Scientist: The site on this Spirochaetota ferredoxin:thioredoxin reductase mixes lysines and arginines with exposed hydrophobic side chains. How does a 90-residue minibinder accommodate both?

The target sequence: MTDRTEEQTNQFIRKVAEKRGWVPNPDAAFVESLAEGLTVNVNRYGYYLCPCRDGEGNRSDDTDIVCPCAYAAQDIREYGQCFCGLFLSPEKGRDNPEVAQIPERRYRQS

The starting binder: MSKLEKKLLEILSPNRTLRLVKAKGYKGLEKPEIEVDENGDLEIYLTIIFEDGSEEFMANFLDVDEEEYEEVKRLFERFVNELKEKFKKV

Computed backbone of the complex, before any changes:
Amino acid sequence: MTDRTEEQTNQFIRKVAEKRGWVPNPDAAFVESLAEGLTVNVNRYGYYLCPCRDGEGNRSDDTDIVCPCAYAAQDIREYGQCFCGLFLSPEKGRDNPEVAQIPERRYRQS
Amino acid sequence: MSKLEKKLLEILSPNRTLRLVKAKGYKGLEKPEIEVDENGDLEIYLTIIFEDGSEEFMANFLDVDEEEYEEVKRLFERFVNELKEKFKKV
């Protein structure tokens, strides 16, 4: 089992966006920062744990925040972006690609 | 249960997905795909559509030997079909 590279993570990001009809954030430096975090997480945990949330570090507790997270489709529909801002709707990517903090959709158990 | 079966079930998270189906209603399972990436990893994609219009999209990979590709593909097809049948009955 070999570690994944950041380039492989970038390929994964593009494939997910293509399959979902989303676009990656056009800010290349922003995407690079998120891809770096995803790459660290996949090599540490074995899955692309969301770099913008606190995971438990095990798959069963983290399943809903494995990228693309379970909340991304609804967040993109409502706000034009996912929580981390990695994926945008095509409309937002074209018209107003700046991302903002959006409300956390994840159910909290504390 | 084989090592490959355990890996696939961990990715598919059937217990979590069944809870979502029970809460939201099952509409369909769409575009199940399994493909080999540039590194020889199997990438897995599928979408579950719920009656409330929400979706669960899964994108994952498996690091398996080339000799295991056909077995993993066969297991994936089997598990997807089993999930479809199980979700229809909820």

Colleague: It starts with acidic strand residues facing the target's R4, K15, K19 and R20, and aromatic rings lying alongside. All structures and binding changes here are computed from modelled interfaces, not measured.

Scientist: Does binding survive Y45H intact in the first round?

Colleague: No, it is predicted to weaken sharply. The binder's Y45, on strand 3, rests against the target's K19, and with histidine the complex cannot be modelled reliably. The smaller, more polar ring probably covers lysine's hydrocarbon stem less well.

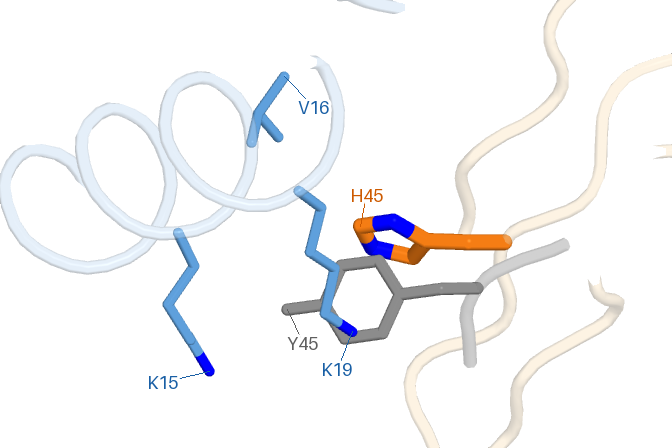
Y45H near the target's K15, V16 and K19, with the old side chain gray, the new one orange and target residues blue. Only one of the repeated predictions is pictured each time, with dashes for its possible hydrogen bonds; only those that persist from model to model count as bonds in the text.

Scientist: Is the interaction likely to be reinforced by D37H?

Colleague: No, likely undermined. On strand 2, D37 forms a salt bridge with the target's R4. Histidine instead lies against the target's Q11 and K15, and the binder's E38 and E43 lose their bridges to K15. Removing one charge seems to disturb its neighbors' pairings too.

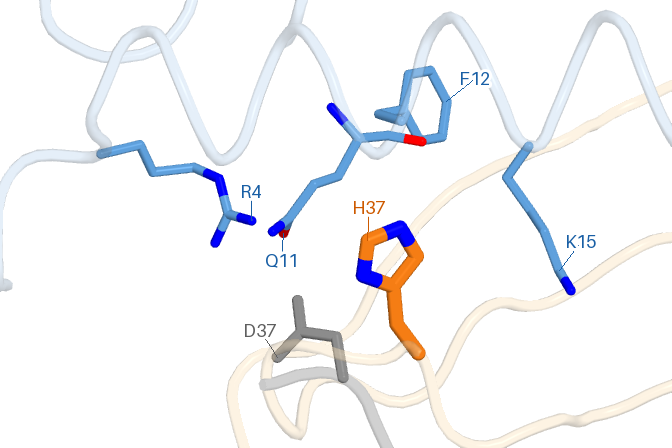
D37H with the target's R4, Q11, F12 and K15.

Scientist: Consider R16M. Does it raise, lower or preserve binding?

Colleague: It lowers predicted binding. R16, on the binder's second helix, leans on the target's T63 and D64, while the methionine variant has no dependable placement. A positive charge plausibly suits that acidic spot.

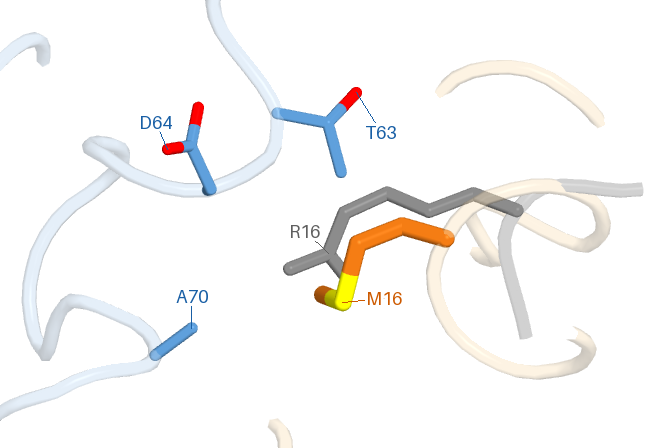
R16M with the target's T63, D64 and A70.

Scientist: Is the F57H variant a stronger binder?

Colleague: No, it is predicted to be far weaker. F57, on strand 4, nestles against the target's R20 and P68, and histidine leaves the binding arrangement uncertain. Proline and arginine's stem presumably prefer a nonpolar ring.

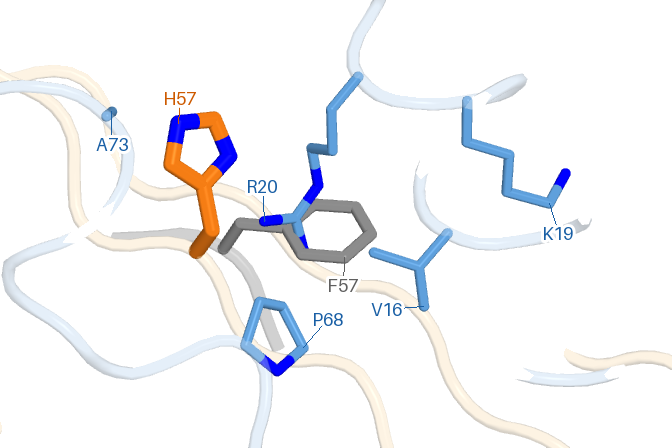
F57H with the target's V16, K19, R20, P68 and A73.

Scientist: Summarise the binding consequence of E35A.

Colleague: Essentially unaltered predicted binding. The strand 2 glutamate bridges to the target's K19, whereas alanine makes no lasting contact. The binder's N39 gains a hydrogen bond to the target's Q11, and E43 settles against K15. The bridge appears dispensable, or compensated.

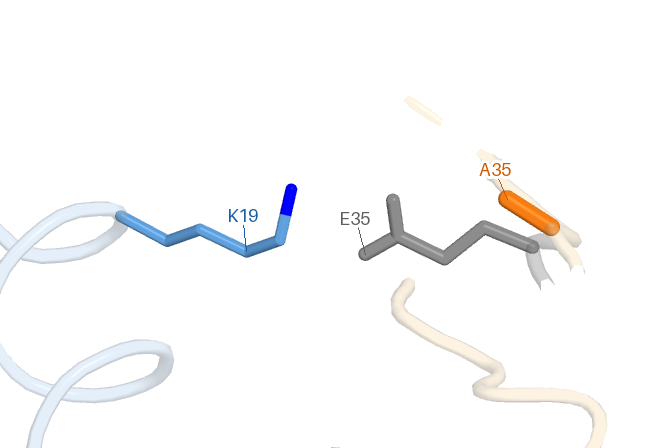
E35A with the target's K19.

Scientist: Which direction does binding move with S54Q?

Colleague: Steeply downward, in the prediction. S54, on strand 4, only grazes the target's R77, yet glutamine leaves no trustworthy arrangement. Crowding is possible, but so faint a contact doesn't explain the loss.

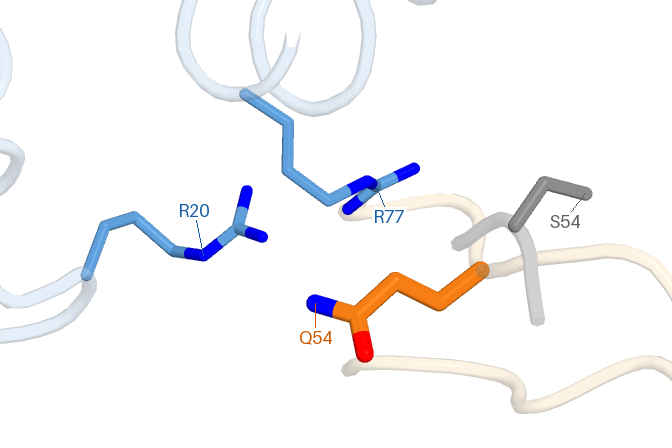
S54Q laid onto the earlier design's pose, with the target's R20 and R77.

Scientist: Does binding come through Y45Q intact?

Colleague: No, it is expected to weaken greatly. Tyrosine's contact with the target's K19 gives way to an unresolved complex. Glutamine can hydrogen bond, but lacks the broad aromatic face that seems to matter here.

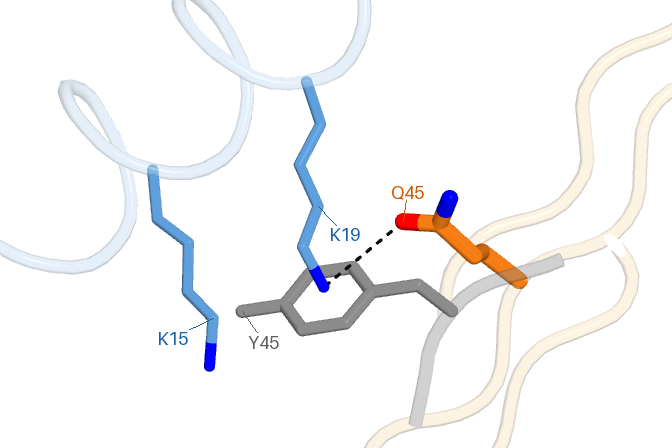
Y45Q with the target's K15 and K19.

Scientist: Is E33R likely to reinforce the interaction?

Colleague: No, it likely undermines it. E33, on strand 2, pairs with the target's K19, and the arginine variant cannot be placed with confidence. Reversing the charge probably turns attraction into repulsion.

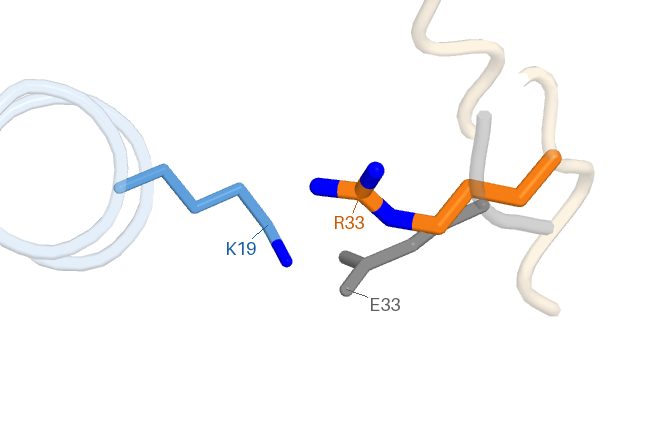
E33R with the target's K19.

Scientist: Take F57L. Is binding raised, lowered or preserved?

Colleague: Lowered substantially, by the prediction. Phenylalanine's fit against the target's R20 and P68 is again replaced by an uncertain arrangement. Leucine is nonpolar, so hydrophobicity alone seems insufficient. Together with histidine, it points to a need for a large, flat, nonpolar ring.

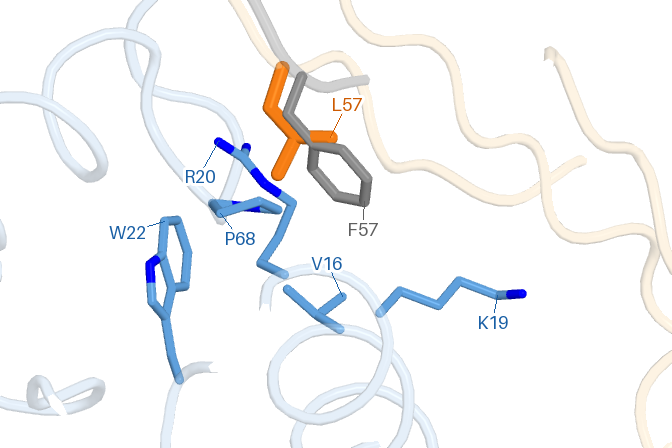
F57L with the target's V16, K19, R20, W22 and P68.

Scientist: Does L20Q make a stronger binder?

Colleague: Yes, it is predicted to be stronger, and it becomes the incumbent. Neither side chain at this helix 2 position keeps contact with the target. Elsewhere, the binder's E56 and A59 gain contacts with the target's A70 and P68 respectively, while E38 loses its bridge to K15. The effect looks indirect, perhaps a reseating of strand 4.

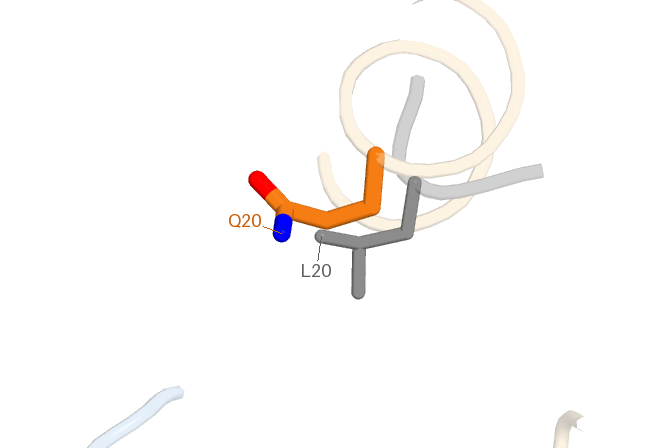
L20Q, with no target residue close enough to be drawn.

Scientist: What is the consequence of Y45E on that incumbent?

Colleague: Greatly reduced predicted binding. Glutamate could in principle pair with the target's K19, where tyrosine lies, but no convincing complex emerges. As with histidine and glutamine, the missing large ring is the likely cause, and an opposite charge does not make up for it.

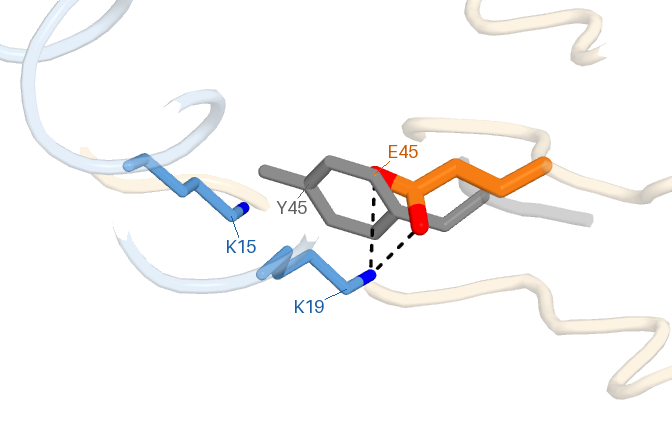
Y45E with the target's K15 and K19.

Scientist: Which way does binding move with I49K?

Colleague: Strongly upward in the model, so the incumbent now carries L20Q/I49K. Neither residue at this strand 3 position holds a target contact. However, the backbone of the binder's G53 gains a hydrogen bond to the target's R77, and F57 reaches the target's W22. Lysine may shift how the adjacent strand sits, though the contacts don't show how.

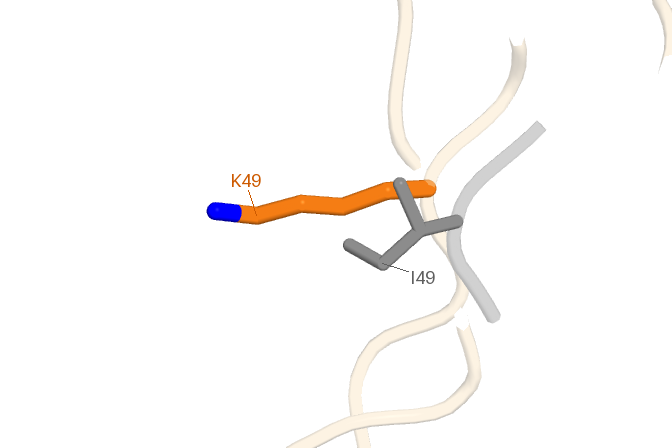
I49K, with no target residue near enough to be drawn.

Scientist: Does binding survive E10D?

Colleague: Yes, it is predicted to stay about intact. E10, on the binder's first helix, rests against the target's R59, and the shorter aspartate only brushes R59 and T63. Close contact there seems to matter little. The incumbent stays.

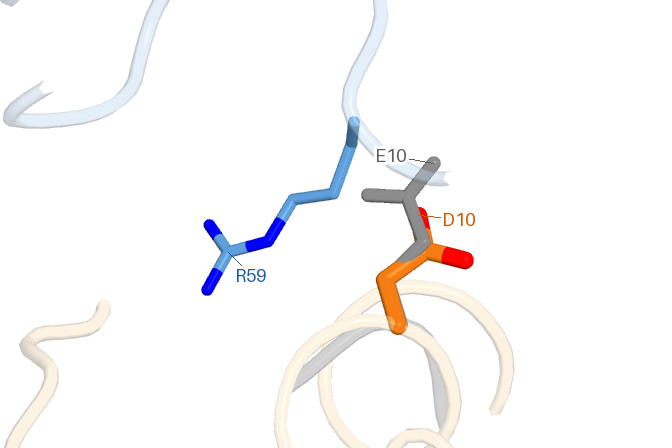
E10D with the target's R59.

Scientist: Is the interaction likely to be reinforced by E35T?

Colleague: No, likely left as is. Threonine gives up the bridge to the target's K19 and finds no stable partner. The binder's E43 gains contact with the target's K15, and F57 loses W22. That agrees with the alanine result, and cautions against crediting the W22 contact alone for the gain from I49K.

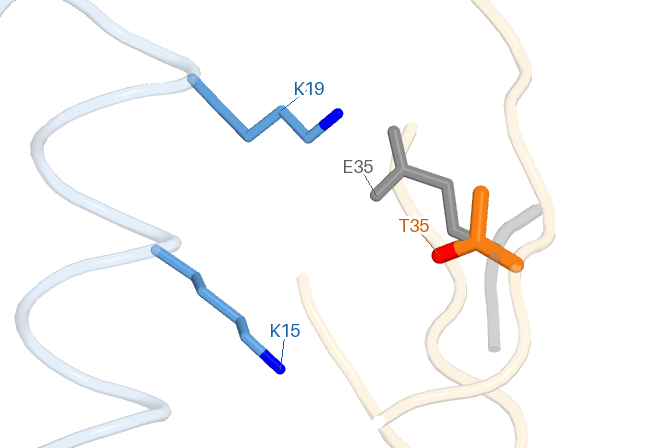
E35T with the target's K15 and K19.

Scientist: Consider D63T in the binder. Does it raise, lower or preserve binding?

Colleague: It preserves predicted binding. This loop aspartate hydrogen bonds to the backbone of the target's T2. Threonine touches the target's M1 instead, and the binder's E55 gains a salt bridge to R77. The trade looks even, and the change is not kept.

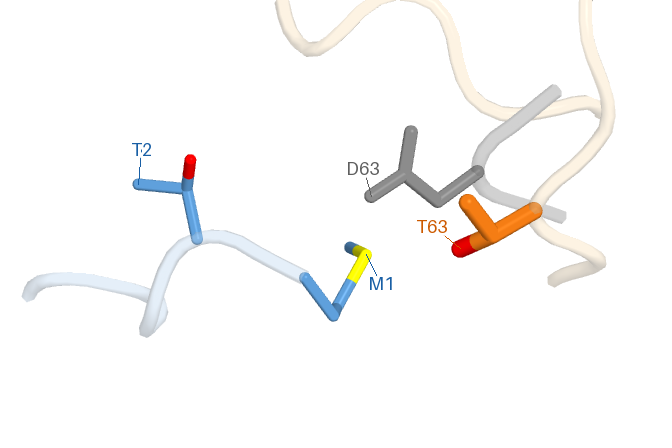
The binder's D63T with the target's M1 and T2.

Scientist: Is R16M a stronger binder when made on the present incumbent?

Colleague: No, it is predicted to be far weaker. Arginine lies against the target's T63 and D64, while methionine merely skims S60 and T63. The binder also loses hydrogen bonds from N39 to the target's Q8 and from G53 to R77, along with F57's contact with W22. Arginine may help position the whole binder.

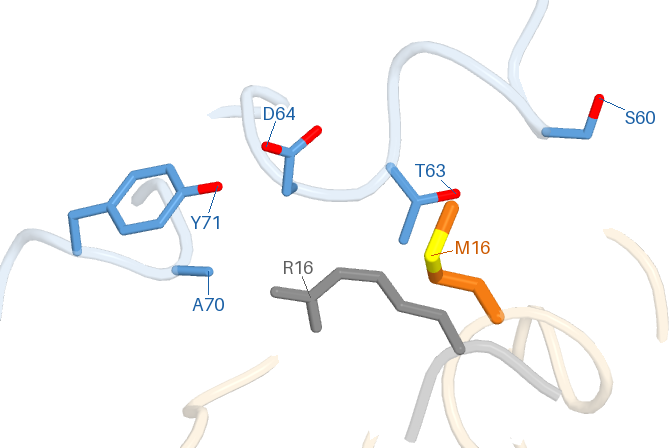
R16M with the target's S60, T63, D64, A70 and Y71.

Scientist: Sum up what E43I does to binding.

Colleague: Enhanced predicted binding, and the change joins the incumbent. The strand 3 glutamate is by now only in glancing contact with the target's F12 and K15, whereas isoleucine fits against both. The binder's D37 also gains contact with K15, while E35 loses its bridge to K19. A branched nonpolar side chain plausibly suits the phenyl ring and lysine stem better than a poorly paired charge.

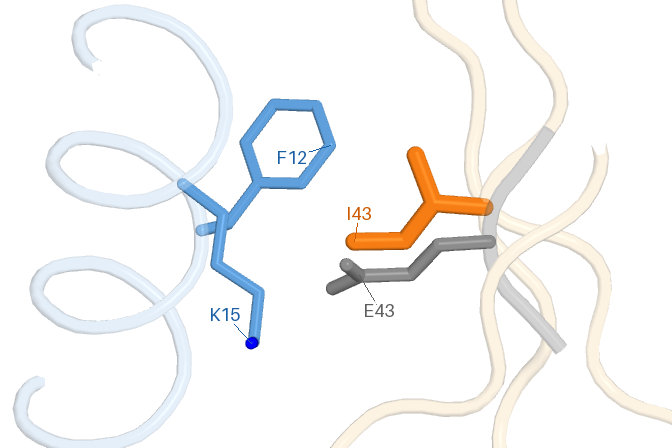
E43I with the target's F12 and K15.

Scientist: Which direction does binding move with E10M?

Colleague: Nowhere; the prediction stays about flat. In this incumbent, E10 has a backbone hydrogen bond with the target's T63, while methionine lies against R59. The binder's S13 gains a hydrogen bond to T63, and E33 and A59 gain contacts with the target's K19 and V16 respectively. Extra contacts need not add strength, and the incumbent stands.

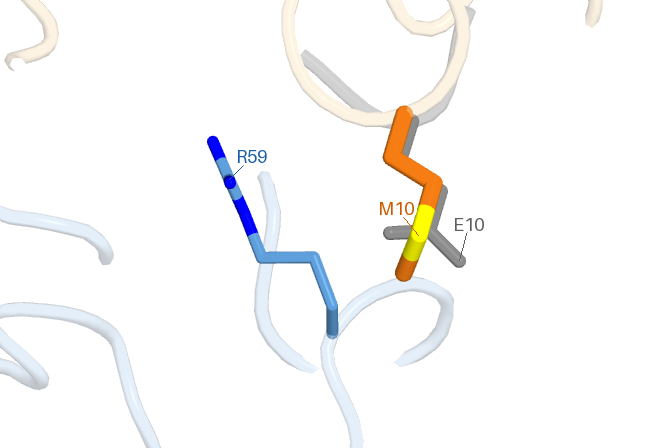
E10M with the target's R59.

Scientist: Which design comes out best overall?

Colleague: The one carrying L20Q/E43I/I49K, which has a confidently modelled interface and is predicted to bind far better than the start.

Its sequence: MSKLEKKLLEILSPNRTLRQVKAKGYKGLEKPEIEVDENGDLIIYLTIKFEDGSEEFMANFLDVDEEEYEEVKRLFERFVNELKEKFKKV

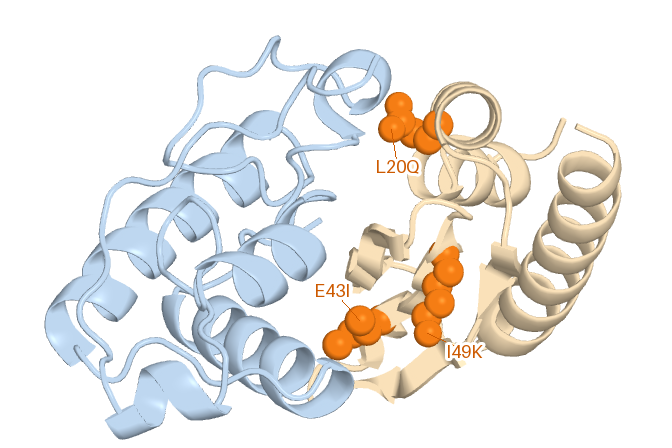
The whole final complex, with the target pale blue, the binder pale orange and the side chains that differ from the start as orange spheres.

Scientist: So what does this target want from a binder?

Colleague: The predictions favor a nonpolar center with charged partners around it. The binder needs large rings at Y45, against the target's K19, and F57, against R20, W22 and P68. Isoleucine suits position 43, over the target's F12 and K15. They also favor keeping the binder's R16 near the target's D64, and acids at binder positions 33 and 37. The binder's F61, D41 and E55 make further contacts, but their importance is untested.

Away from direct contact, glutamine at binder position 20 and lysine at 49 are favored, for unclear reasons, while positions 10, 35 and 63 tolerate the changes tried. The predictions argue against shrinking or removing the rings at 45 and 57, putting arginine opposite the target's K19 at 33, replacing R16 with methionine, or enlarging S54 to glutamine.